# A minibinder interface with a MerR family regulator

The target was a MerR family DNA-binding transcriptional regulator from Comamonadaceae.

Target sequence: MYIGELARRAGCSPKAVRLYESRGLLGAVARAGSYRVYGQQDLVLVQRIRQALGLGFRLDELHGLQRLDHADSWDALARLLRGRREQVQAQMQHLQGLQTQLAALERELLECRLEPADSRERACETAMA

Starting binder: SKAEQFEQELEENKEYMSDEQAEGAKELIEKLKNGEDVKQTIATLDALMLGAMLAAVEAKNNQ

Predicted starting complex, target first:
């Protein structure tokens, strides 16, 4: 497949695929004339790179995964991933709180616009305090 | 099916893994077949396979 289809299947841009290639994260890419041709293993590799980046790994950290060994790294990796999951959960709870606050303020401002002029002035001052 | 996918990947990538990494992957695949800690086991296997795939890339780029 060509870069456009690879990027589409992986859920990224062709620019992202070329970035990964320039960083040495993709293998020797076959060619059909002047065009790069990607296989199924290239798709799996790009998908795994994107999964790691989506969890908060930096692109320059990915080569370090080559040094994972069974004795030192497997429980450490599991603990790292669990910690990131807990961090994501806390951020979700924080964002839920912000969404609730924004909805409440929006409602108060809309109620100020729908009330009679004398009542509107007092209600809006309270909401903005 | 997921376990079968990892078994095939292990066979394809074991040249770029240490003996310890390959044995660890075999143990994790057995845990996956037994339904033990499925989400953690898959995540660890994915990370291990990504590391092996990147080692293969580096080996080919150095030729």
């Amino acid at each position: 497949m060509y870069i456009g289809e690879l990027a589409r299947r992986a859920g990224c841009s062709p620019k992202a695929v070329r970035l990964y290639e320039s960083r040495g994260l993709l293998g020797a890419v076959a060619r059909a004339g002047s065009y790069r041709v990607y296989g199924q293993q290239d798709l799996v590799l790009v998908q795994r790179i994107r999964q790691a980046l989506g969890l908060g790994f930096r692109l320059d950290e990915l080569h370090g995964l080559q040094r994972l060994d069974h004795a030192d790294s497997w429980d450490a990796l599991a603990r790292l991933l669990r910690g990131r999951r807990e961090q994501v959960q806390a951020q979700m709870q924080h964002l839920q709180g912000l969404q609730t606050q924004l909805a409440a303020l929006e409602r108060e401002l809309l109620e100020c616009r729908l009330e009679p002029a004398d009542s509107r002035e007092r209600a809006c001052e309270t909401a903005m305090a | 099916s997921k376990a079968e996918q990892f078994e095939q990947e292990l066979e394809e990538n074991k040249e770029y893994m240490s003996d310890e990494q390959a044995e660890g992957a075999k143990e994790l695949i057995e845990k996956l077949k037994n339904g033990e800690d499925v989400k953690q086991t898959i995540a660890t296997l994915d990370a291990l396979m990504l590391g092996a795939m990147l080692a293969a890339v580096e080996a080919k780029n150095n030729q």

Every structure and every effect on binding here was computed rather than measured, resting on how a predicted interface was judged.

## Helix 3 and the binder's loop

Step 1 made the swaps G51V+V57T in the binder's helix 3, where G51 had grazed target L65 and Q66, and V57 had rested on target L26 and G27. The predicted effect on binding was strongly positive, and this variant became the reference, the design on which further swaps were made. In a shifted pose, V51 met target L77, while T57 kept the loop contacts and hydrogen-bonded to target Q66 and the L25 backbone. Binder Q21 moved to target H70 and W74. Both added packing and the new hydroxyl could have helped; this step did not separate them.

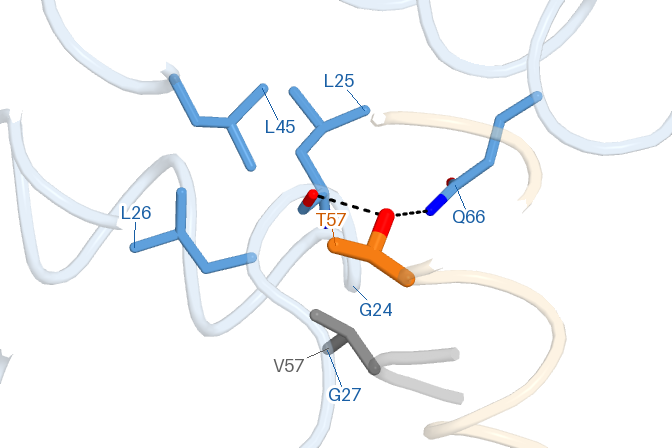
V57T beside target G24–G27, L45 and Q66, with the old side chain gray, the new one orange and target residues blue. Only one of the repeated predictions is pictured each time, with dashes for its possible hydrogen bonds; the discussion ignores those that don't recur across predictions.

Step 2 made S18T in the binder's loop, where serine had only brushed target H70. For predicted binding, the swap was beneficial, and it was kept. T18 lay against target A71, suggesting that its extra methyl group found a small nonpolar contact.

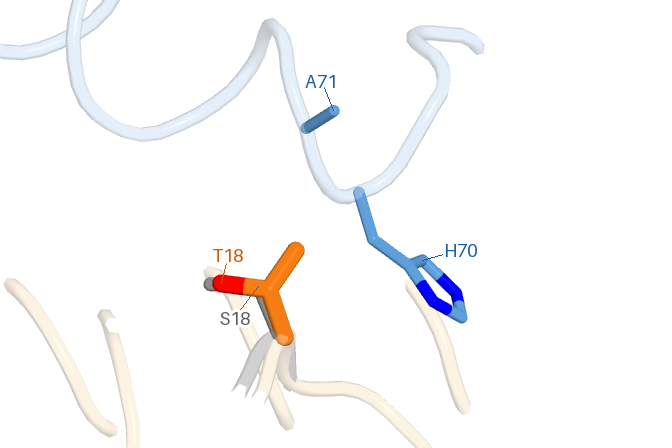
S18T beside target H70 and A71.

Step 3 combined M49D+E58Y; M49 had leaned on target R48, and E58 on target Q66. Checked in silico, the pair looked like a major downgrade. The binder could not be placed reliably, so no contacts explained the loss, and neither swap could be singled out.

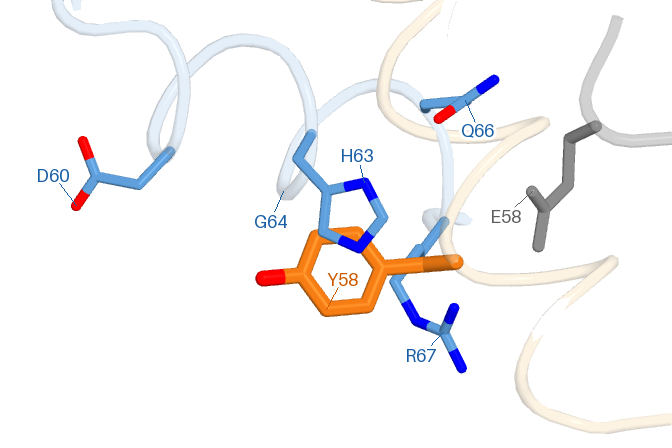
E58Y laid onto the earlier pose, near target D60, H63, G64, Q66 and R67.

Step 4 tried T18W+L48F, at residues that had touched target A71 and W74, respectively. The computed effect on binding was strongly negative. No dependable pose emerged; either larger ring might have crowded the interface.

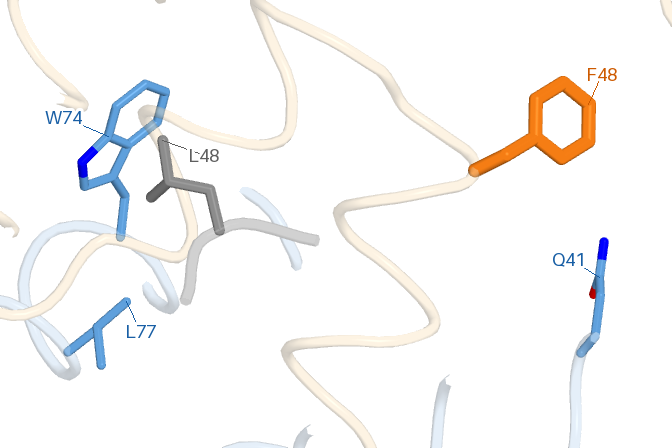
L48F laid onto the earlier pose, near target Q41, W74 and L77.

## The target's G24–A28 loop and Q41

Step 5 made T57V alone, replacing the threonine that had hydrogen-bonded to target Q66 and the L25 backbone. For modelled binding, this was harmful. V57 still touched target L25 and L26 but made neither bond. Valine has nearly threonine's shape, with a methyl in place of the hydroxyl, so the hydrogen bonds probably made the difference.

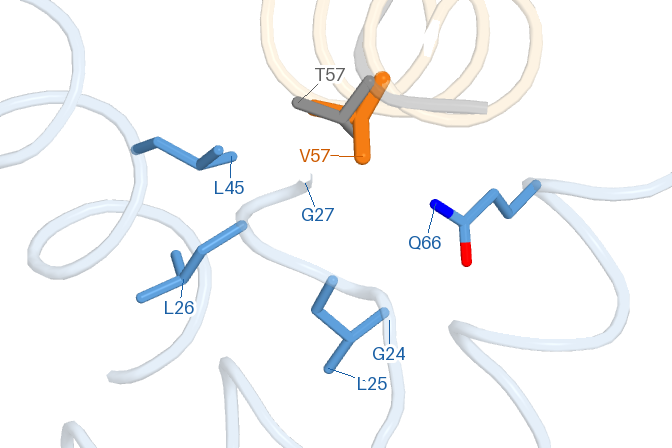
T57V beside target G24–G27, L45 and Q66.

Step 6 combined E12D+T57V, changing both that threonine and a helix 1 glutamate that had hydrogen-bonded to target Q41. In silico, the pair looked like a downgrade. D12 scarcely reached Q41, and V57 touched only target L26. The missing hydroxyl could have sufficed to explain the result, as in step 5.

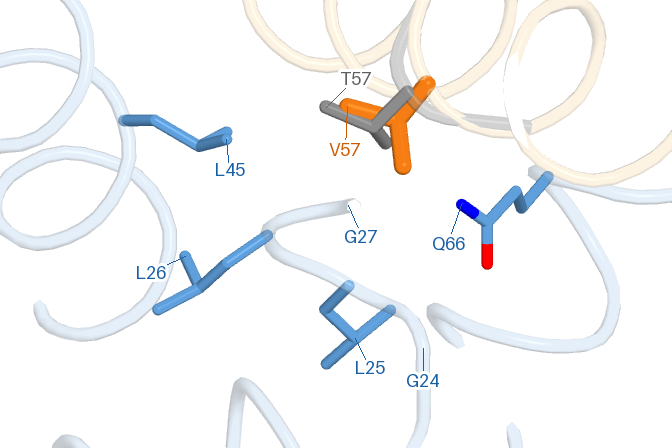
T57V, from E12D+T57V, beside target G24–G27, L45 and Q66.

Step 7 made N13Y in helix 1, where asparagine had no lasting contact with the target. The predicted effect on binding was positive, and Y13 joined the reference. It hydrogen-bonded to target Q41, the longer side chain apparently spanning a gap that asparagine could not.

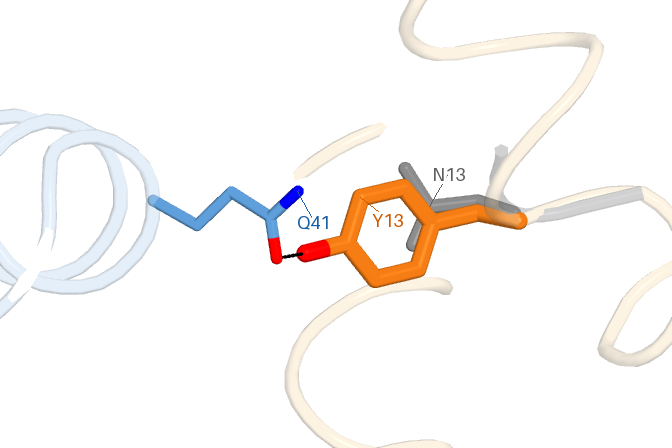
N13Y beside target Q41.

Step 8 tried E12D alone, shortening the other residue bonded to target Q41. For computed binding, this was inconsequential, and E12 stayed. D12 only skimmed Q41, and binder V51 lost contact with target S73 and L77. The E12 bond seemed dispensable, at least with Y13 present.

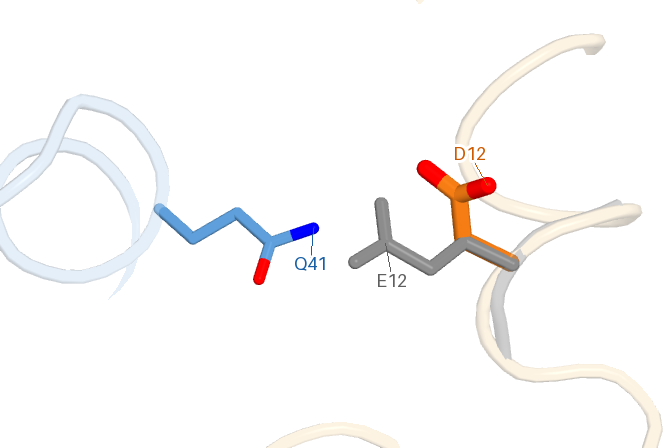
E12D beside target Q41.

## Around target S73 and W74

Step 9 made Q21D in helix 2, where glutamine had hydrogen-bonded to the target H70 backbone and lain against target W74. Checked computationally, it looked like a downgrade. D21 kept the W74 packing and bonded to target S73 and W74, but lost the backbone bond. That bond may have been worth more, or a charge may have been costly to shield from water here.

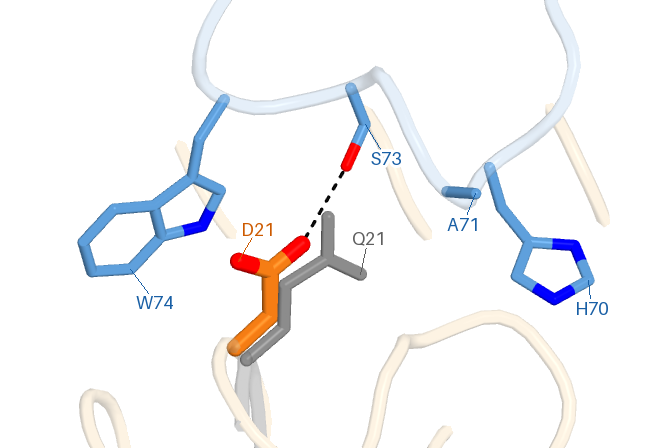
Q21D beside target H70, A71, S73 and W74.

Step 10 combined V51W+T57I; V51 had touched target S73 and L77, and T57 had bonded to target L25 and Q66. The modelled effect on binding was strongly negative. W51 reached target L65 and bonded to S73, while I57 made neither of threonine's bonds. Contacts with target G24, V44 and L62 also disappeared. Added bulk, the lost hydroxyl or both may have disturbed the seating of helix 3.

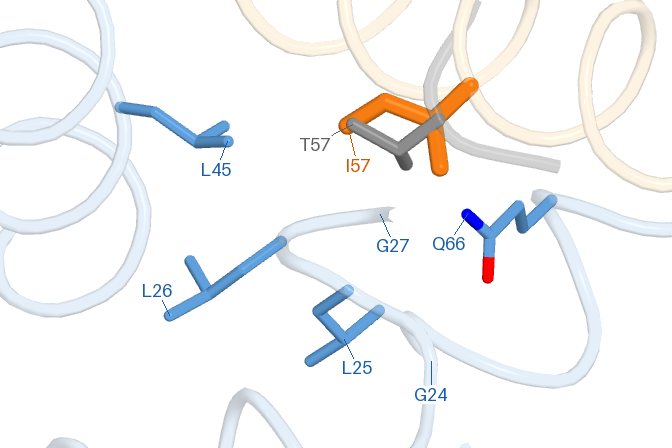
T57I beside target G24–G27, L45 and Q66.

Step 11 tried V51M+K60V, replacing the same valine and a lysine that had grazed target G27 and A28. For predicted binding, the pair was very harmful. Neither new residue held a steady contact, and the pose shifted, breaking contacts with target L62, H70 and A71. The loss probably reflected this wider movement, which either swap could have caused.

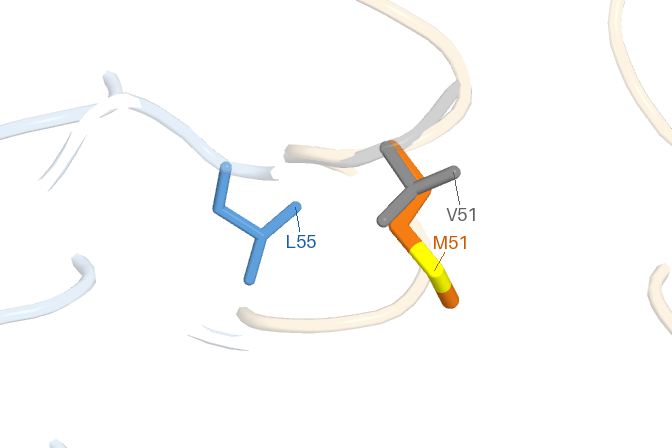
V51M near target L55, with the old binder laid onto the new pose.

## Target R48 and the G24–A28 loop

Step 12 made E9Y+M49Q, at two partners of target R48: E9 had formed a salt bridge with it, and M49 had lain alongside it. In silico, this looked like a downgrade. Q49 hydrogen-bonded to R48, but Y9 found no steady partner, and binder K2 brought a like charge near the arginine. A neutral hydrogen bond was probably poor compensation for the lost charge pairing and packing.

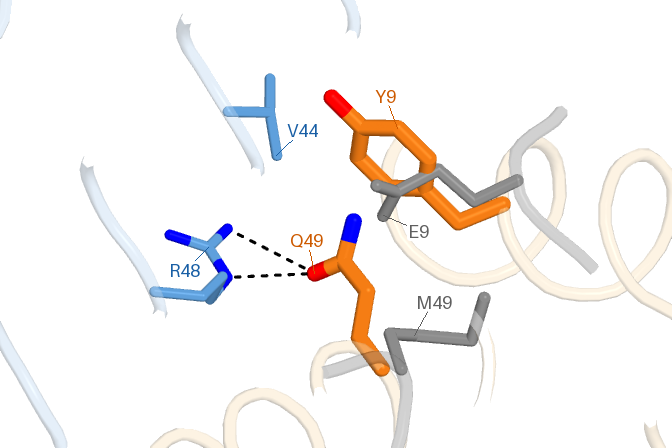
E9Y+M49Q beside target V44 and R48.

Step 13 made L50W, at another residue resting against target R48. The computed effect on binding was strongly negative. There was no trustworthy pose to inspect, but the indole was plausibly too large for the space leucine had occupied.

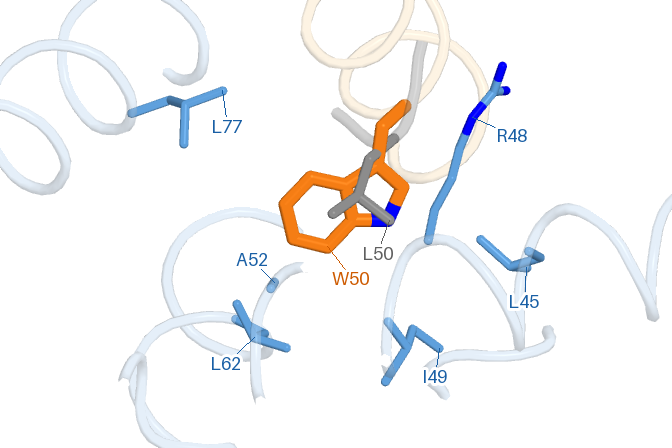
L50W among target L45, R48, I49, A52, L62 and L77.

Step 14 combined E12H+T57F; E12 had bonded to target Q41, and T57 to target L25 and Q66. For modelled binding, the pair was very harmful. The binder's placement became uncertain. Earlier steps cast suspicion on the lost hydroxyl, though E12H was not tested alone.

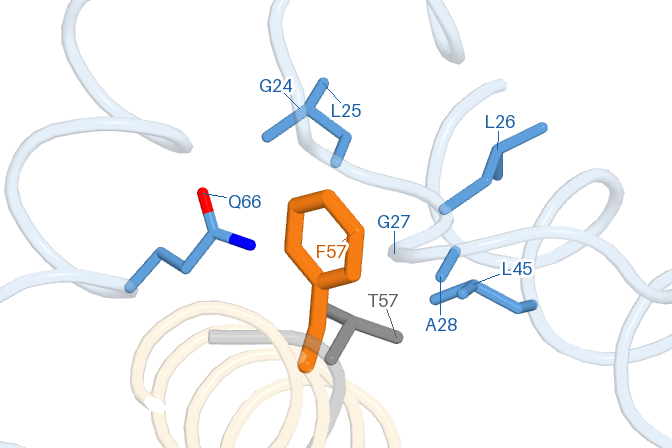
T57F laid onto the earlier pose, near target G24–A28, L45 and Q66.

Step 15 tried T57K, again replacing the threonine bonded to target L25 and Q66. Checked in silico, it looked like a downgrade. K57 reached target L45 and formed a salt bridge with target D42, but these evidently did not make up for threonine's close hydrogen bonds.

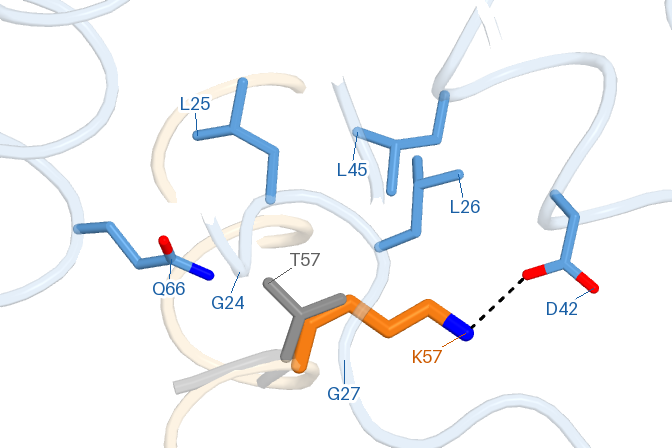
T57K beside target G24–G27, D42, L45 and Q66.

## Helix 2 and the edges of the interface

Step 16 made A25I in the binder's helix 2, where alanine had hardly reached target W74. The predicted effect on binding was positive, and I25 entered the reference. It settled against W74, and binder T18 gained target H70, although binder V51 lost target S73 and L77. The larger aliphatic side chain likely covered more of the indole.

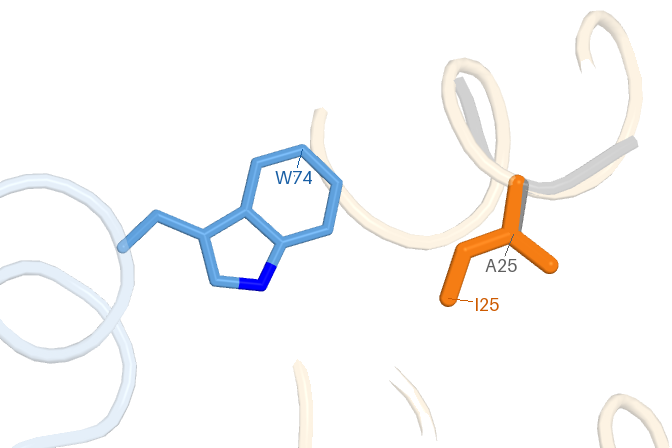
A25I beside target W74.

Step 17 combined I25V+N61Y; I25 had touched target W74, and N61 had hydrogen-bonded to the target G24 backbone. For computed binding, the pair was harmful. V25 still met W74, while Y61 lay against target G27 without the bond. The lost bond, thinner coverage of W74 or both could have been responsible.

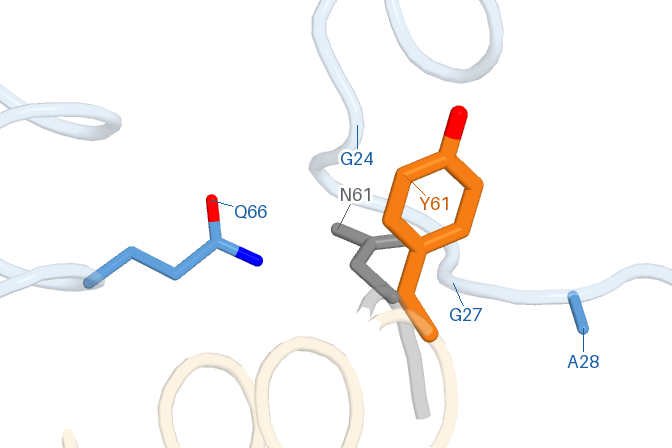
N61Y beside target G24, G27, A28 and Q66.

Step 18 made M17L in the binder's loop, where methionine had just brushed target H70. In silico, it looked like a wash, and M17 stayed. L17 was equally peripheral, which probably explained the tolerance, even though binder T18 lost its contact with H70.

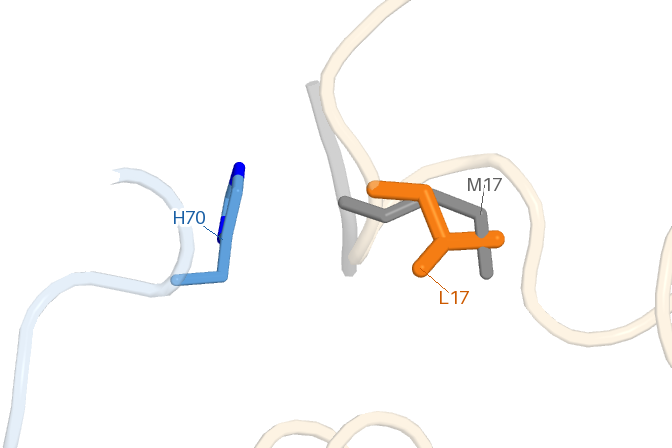
M17L beside target H70.

Step 19 made E58L, at the glutamate lying against target Q66. The predicted effect on binding was strongly negative. No reliable pose remained, and the old contact alone did not explain so large a loss. The polar surroundings may have suited leucine poorly, which would also fit the tyrosine tried in step 3.

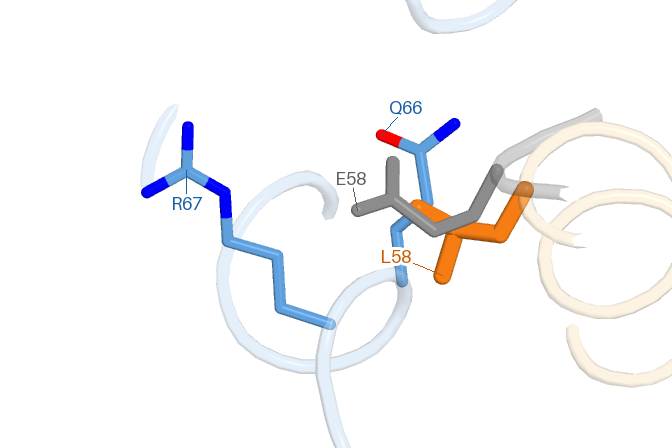
E58L laid onto the earlier pose, near target Q66 and R67.

## The whole interface

The best design was the reference from step 16, carrying N13Y+S18T+A25I+G51V+V57T. It ranked far above the start, and its interface was predicted with confidence.

Final binder: SKAEQFEQELEEYKEYMTDEQAEGIKELIEKLKNGEDVKQTIATLDALMLVAMLAATEAKNNQ

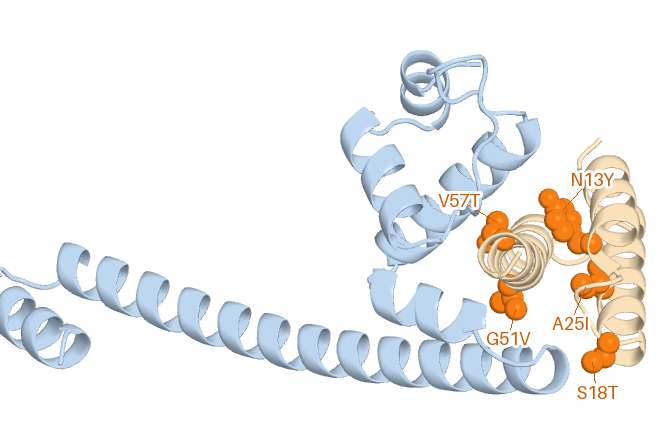
The final complex, with the target pale blue, the binder pale orange and side chains that differ from the start as orange spheres.

The predictions favored a binder whose helix 3 laid M49, L50, M53 and L54 across target L25, V44, L45, R48 and L62, with acidic binder E9 and D46 paired to R48. At binder position 57 they favored threonine, small and able to bond to target Q66 and the L25 backbone, with binder N61 bonding to the same loop. Target W74 was best served by binder I25, L48 and a neutral Q21 that also reached the target H70 backbone. At the edges, binder Y13 suited target Q41, and T18 suited target A71.

The predictions disfavored valine or lysine at binder position 57, tryptophan at 50, aspartate at 21 and leucine at 58. Large residues at 51 and removal of the E9 salt bridge also fared poorly, though only in paired swaps. Conservative changes at 12 and 17 mattered little. Where a swap traded a hydrogen bond to the target's backbone for other contacts, as at 21 and 57, the predictions favored keeping the bond.